The starting design is a 75-residue minibinder that lays two helices against a response regulator transcription factor from Actinomycetota.

Target sequence: MSNRPHAPVRVLIVDDHRIFVEGLTAVLGRDERFDVVGAASSGRDAVALVRETAADVVLMDMSMPVLDGVAATRRLLESQPGLRIVALSGHTDRLSQKAALEAGAAEFVSKSAELEVLVATILAVCARREPAAG

Starting binder: SPSDEEERRRELIELLEEIMRRIRRYEEAIERARERVEEDEDGDEGHEEARRLEEYPEDARWAMKWVIKVLKRDQ

Folding the sequences together gives this model.
């Protein structure tokens, strides 16, 4: 039984730049459509937290070292195929954008984008239903 | 309520002020890391430290832009 659209989207943020995480948390927290359920500073920590928080979507920074966002994206989707991942990066990271989408991220958003673009992307990604197996 | 909205606005302003303080601290740290690279004592570690630090002010400025946008909408 799927969740109804009126429940807030549960968002996990994965980024090692703490002030960016605090700003994004505050901004999304002003919008009742979202519930920021946690933050991790590494892709490794994100794998455990997604399970613990029941996140609907992960906002994954694509420039973290050690077990980078690409590897974390693959691991998360292998363990939770219904999870949605939105990759975030500075717009100069075109190689990271391609790698993230190839790893299975649902969308990529530049950190320099307008807030409305980020919000619309998260909502669109989470509104999609998975097709039946086949 | 109006008092809850006023408190939330104050919290955003305080966050904005913290973002600005962090930008200044990041810029100072970058300068120190560059001085170490120019002295050539740290080799690859100094270059890597400077590169990583240079990402933080940009991320902070992007967060600042979004916070300011929310503050403007709430006026």

The binder's first helix runs along target I19, E22 and R30. Its second covers a hydrophobic patch around target F20 and L24 and reaches the loops carrying target H17 and K111 to E114. All structures here are computed, and every change in binding is a prediction rather than a measurement.

## Mutant 1: R8I and W66L

With R8I and W66L, predicted affinity is far lower than for the starting design. Binder R8 sits near the like-charged target R30, while W66 rests against target F20, L24, L115 and L118 and hydrogen-bonds to the A113 backbone. The mutant cannot be placed reliably. Leucine is smaller and cannot make that bond, so W66L is the likelier cause, though the pair leaves this open.

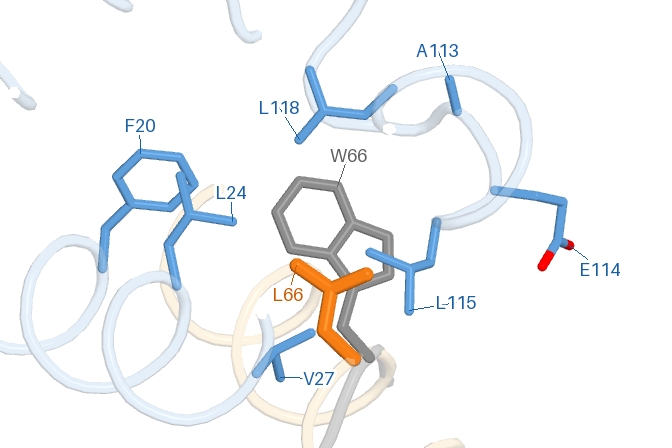
W66L, with the old side chain in gray, the new one in orange, and target residues including F20, L24, A113 and L115 in blue. Only one of the repeated predictions is pictured each time, with dashes for its possible hydrogen bonds; the text follows the consensus of the predictions, so the two can differ.

## Mutant 2: D74E

D74E gives higher predicted affinity and becomes the running best. At the end of the second helix, both the old and new acids form a salt bridge with target R30. Glutamate's extra methylene may let the charges meet more comfortably.

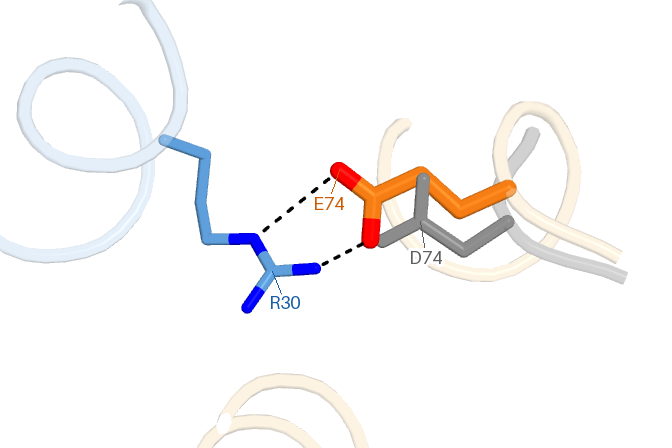
D74E beside target R30.

## Mutant 3: K65S

K65S sends predicted affinity far lower. The lysine, on the second helix, pairs with target E114, and the mutant has no dependable pose. Serine is short and neutral, so losing the salt bridge is a plausible explanation.

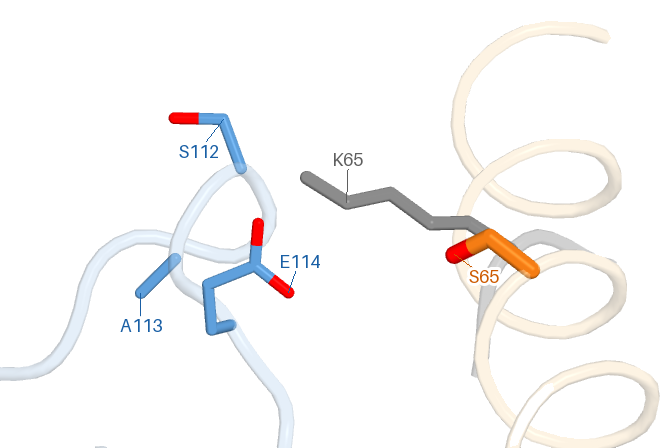
K65S with target S112, A113 and E114.

## Mutant 4: D59Q and A63W

Together, D59Q and A63W leave predicted affinity much lower. Binder D59 forms a salt bridge with target K111 and a hydrogen bond with H17, and both it and binder A63 touch target F20. No clear binding mode emerges. Glutamine removes the charge and tryptophan may crowd a tight spot; either could be responsible.

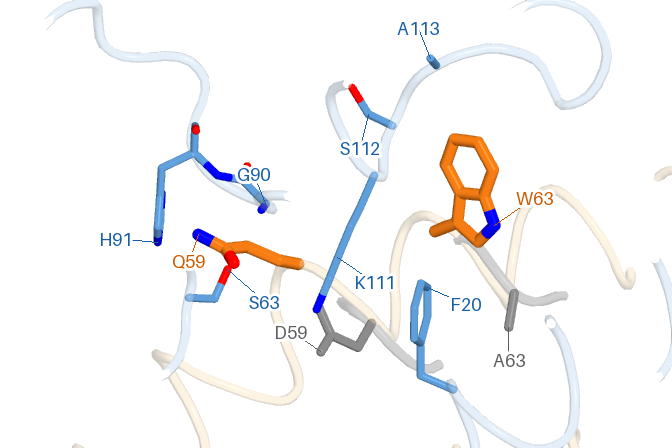
D59Q and A63W laid onto the earlier pose, near target F20, H91 and K111.

## Mutant 5: D59R

For D59R alone, predicted affinity is far lower than the running best. Aspartate sits near the acidic target D15, which arginine might suit, but it also pairs with target K111. The mutant finds no convincing placement, perhaps because a long cation both repels that lysine and overfills the site.

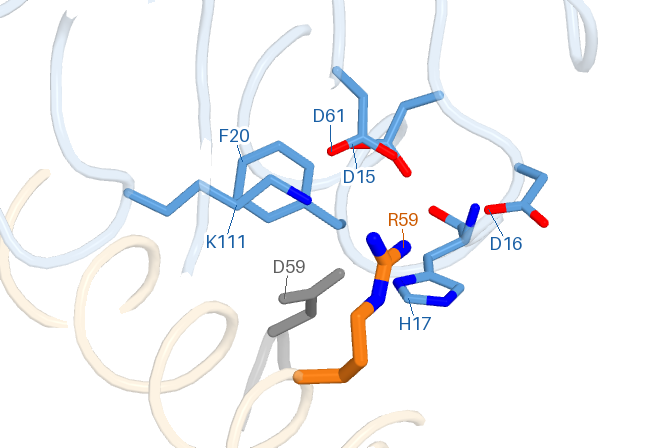
D59R laid onto the earlier pose, among target D15, H17, F20 and K111.

## Mutant 6: L12N

L12N lowers predicted affinity sharply. This first-helix leucine leans on target R30, probably along its aliphatic stem. The mutant's pose is uncertain, but a polar amide would be a poor substitute in such a contact.

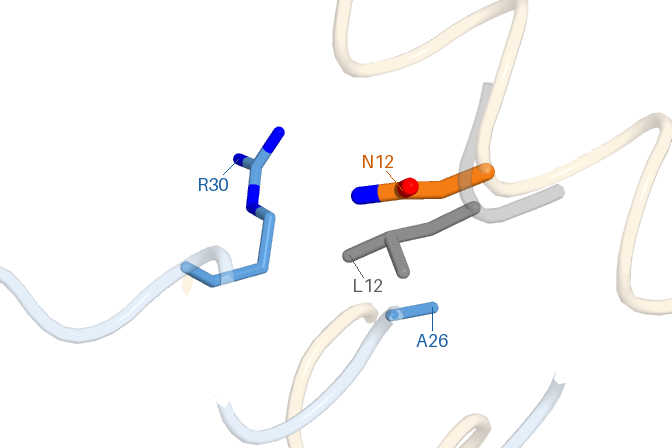
L12N near target A26 and R30.

## Mutant 7: L15F and A63R

Combining L15F with A63R yields much lower predicted affinity. Binder L15 lies against target E22, and A63 against target F20. Their replacements have no trustworthy contacts to read. Both add bulk, and arginine brings charge to a hydrophobic patch, but their effects cannot be separated.

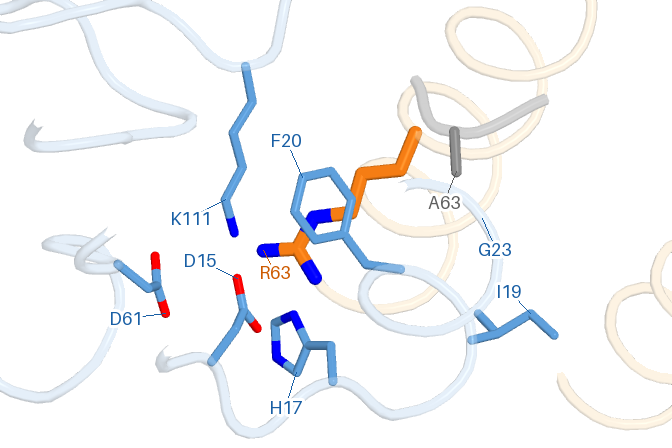
A63R laid onto the earlier pose, with target I19, F20 and G23.

## Mutant 8: L15D and E55H

With L15D and E55H, predicted affinity is again far lower. The first swaps the leucine against target E22 for an acid, while the second replaces a glutamate that only grazes target H17 and S63. Repulsion from target E22 is a reasonable suspect, although without a reliable pose either mutation could contribute.

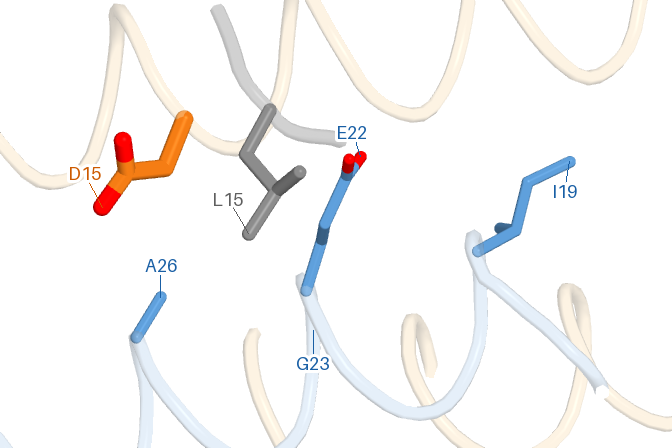
L15D with target I19, E22, G23 and A26.

## Mutant 9: L12V

L12V also gives far lower predicted affinity, with no well-defined complex. Valine stays hydrophobic, but it is shorter and less suited to a helix. Taken with L12N, this suggests that the contact with target R30 depends on leucine's shape or helical preference.

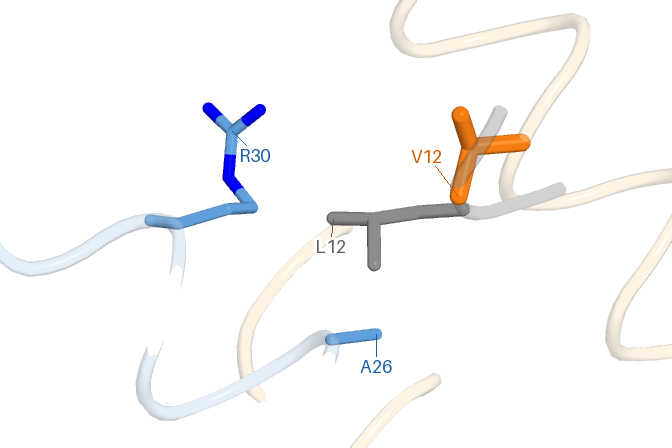
L12V near target A26 and R30.

## Mutant 10: K69E

Predicted affinity is higher with K69E, which joins D74E in the running best. The second-helix lysine forms salt bridges with target E114 and E116. Glutamate gives these up and sits near the like charge of E114, but gains a hydrogen bond to the target L115 backbone. That bond may be worth more than the ion pairs, which often contribute little when exposed to water.

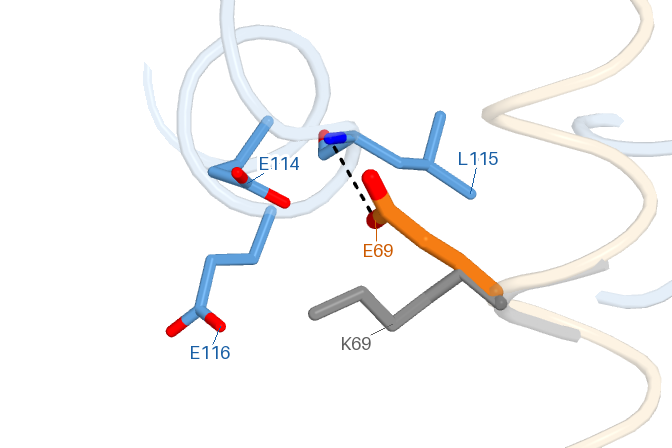
K69E beside target E114, L115 and E116.

## Mutant 11: Y26V and A60S

Y26V with A60S makes predicted affinity far lower. Both original residues, one on each helix, brush target I19. Serine still does, whereas valine makes no lasting contact. Elsewhere, binder W62 gains packing with target G90 and D59 loses packing with target K111. These modest shifts do not readily explain so large a drop.

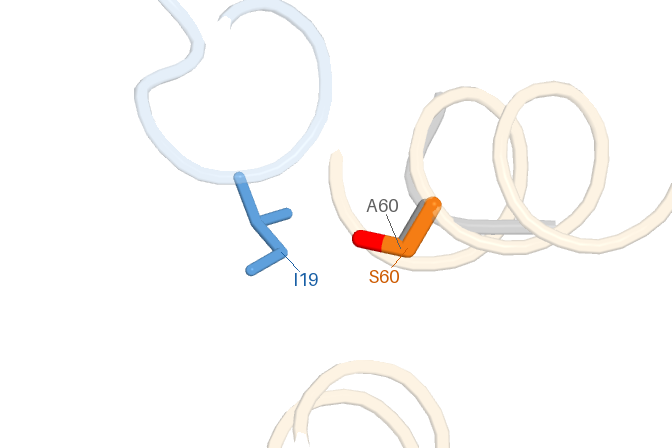
A60S next to target I19.

## Mutant 12: L15I and E55N

L15I and E55N leave predicted affinity essentially unchanged, and neither is kept. Binder position 15 moves from target E22 to A26, and position 55 now skims target H91. Binder L12 and E18 gain contacts with target A26 and I19 respectively, while D59 comes off target F20 and K65 loses a hydrogen bond to the target S112 backbone. Gains and losses apparently cancel.

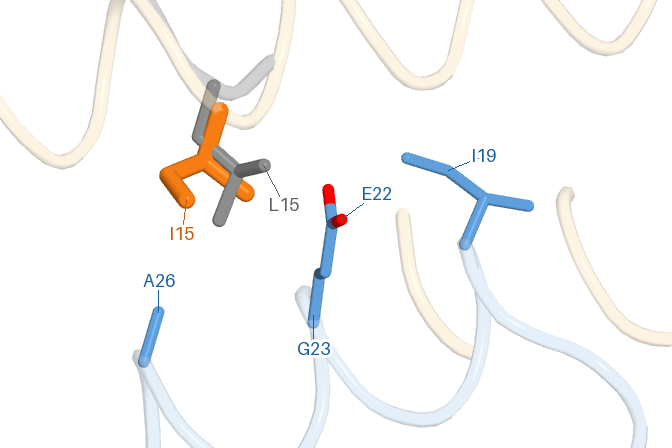
L15I with target I19, E22, G23 and A26.

## Mutant 13: A60V

A60V has much lower predicted affinity than the running best. The alanine only lightly meets target I19, and the mutant cannot be positioned with confidence. That contact explains little; a branched side chain may instead disturb the second helix or its fit against the first.

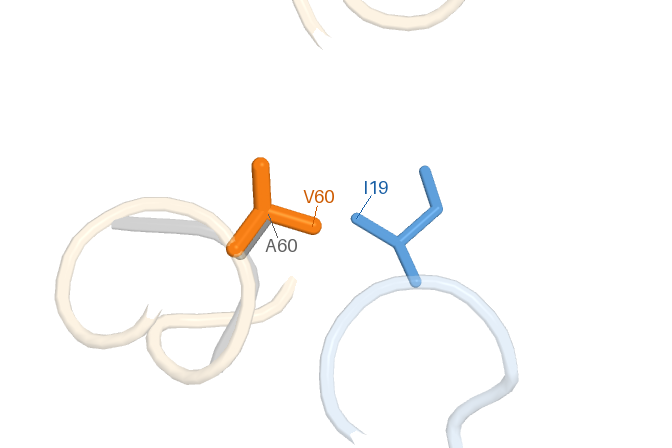
A60V next to target I19.

## Mutant 14: E55I and P57A

With E55I and P57A, predicted affinity is far higher, and both enter the running best. Binder E55 only grazes target H17 and S63, P57 has no steady partner, and neither replacement holds a target contact. The visible change is at target H17, whose hydrogen bond and packing pass from binder D59 to Y26. Removing a proline may regularize the second helix and allow this adjustment, but neither mutation is tested alone.

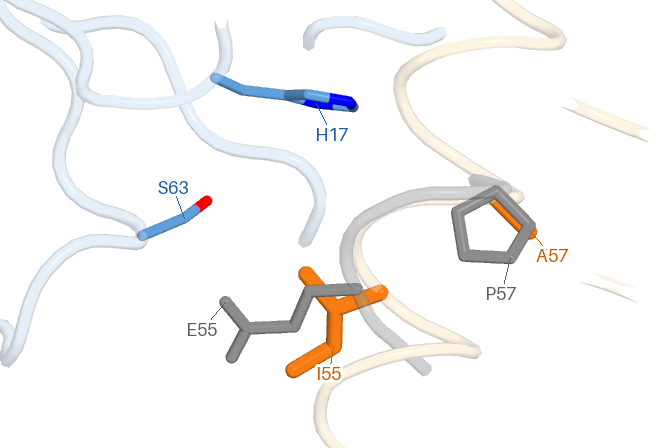
E55I and P57A with target H17 and S63.

## Mutant 15: I19L and W62F

Predicted affinity holds about level with I19L and W62F, so the running best stands. Binder residue 19 still meets target I19. Phenylalanine keeps tryptophan's contacts with target K111 and S112 and adds G90, while binder R8 loses its packing against target R30. Both sites seem to tolerate these similar side chains, at least together.

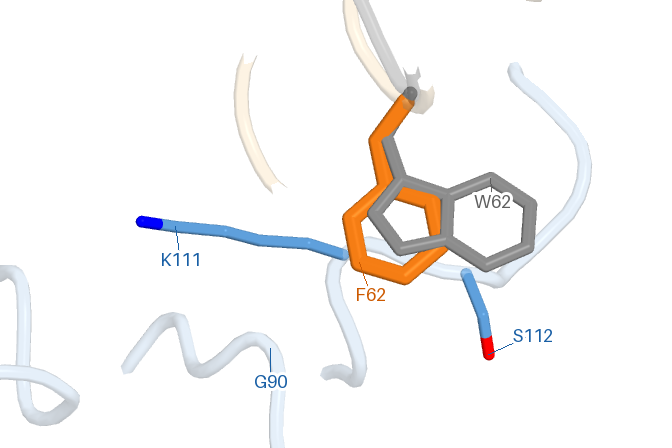
W62F against target G90, K111 and S112.

## Mutant 16: G43L

G43L makes no appreciable difference to predicted affinity and is not carried forward. Neither residue at this second-helix position engages the target, which probably explains the result. Binder R8 again loses its packing on target R30, at no evident cost.

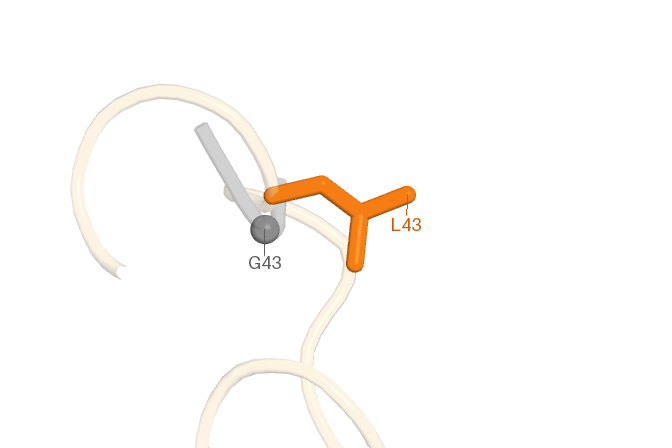
G43L, with no target residue close enough to draw.

## What the target wants

The best design overall is mutant 14, carrying E55I, P57A, K69E and D74E. Its interface is confidently modelled, and its predicted affinity is far higher than at the start.

Final binder: SPSDEEERRRELIELLEEIMRRIRRYEEAIERARERVEEDEDGDEGHEEARRLEIYAEDARWAMKWVIEVLKREQ

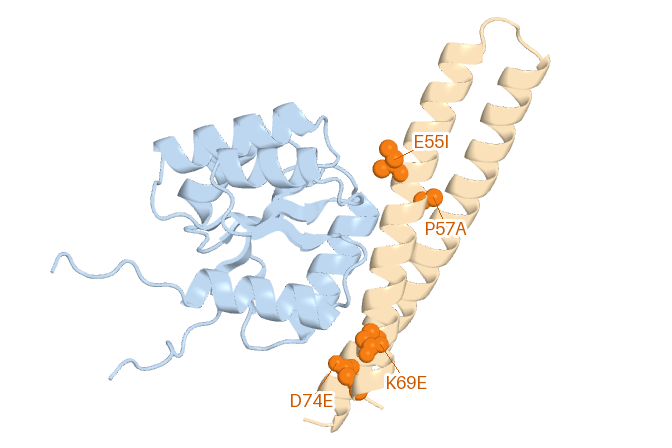
The final complex, with the target in pale blue, the binder in pale orange and side chains that differ from the start as orange spheres.

The predictions favor a hydrophobic center, with binder W66 on the patch around target F20, L24 and L115, a small A63 beside it, and V67 and V70 on target V27. An aromatic at binder position 62 covers target K111 and S112. On the first helix, they favor leucine at 12, aliphatic side chains at 15 and 19, and Y26 against target H17. Apart from position 12, these preferences rest on paired mutations or contacts alone.

Around that center, they favor binder D59 facing target K111, K65 facing target E114, E74 facing target R30, and E69 reaching the target L115 backbone. Binder I55 and A57 are favored as a pair, apparently acting indirectly. The predictions argue against shortening binder L12, replacing K65 with serine, reversing the charge at 59 or enlarging A60, and more tentatively against bulk at 63, an acid at 15 or a smaller residue at 66.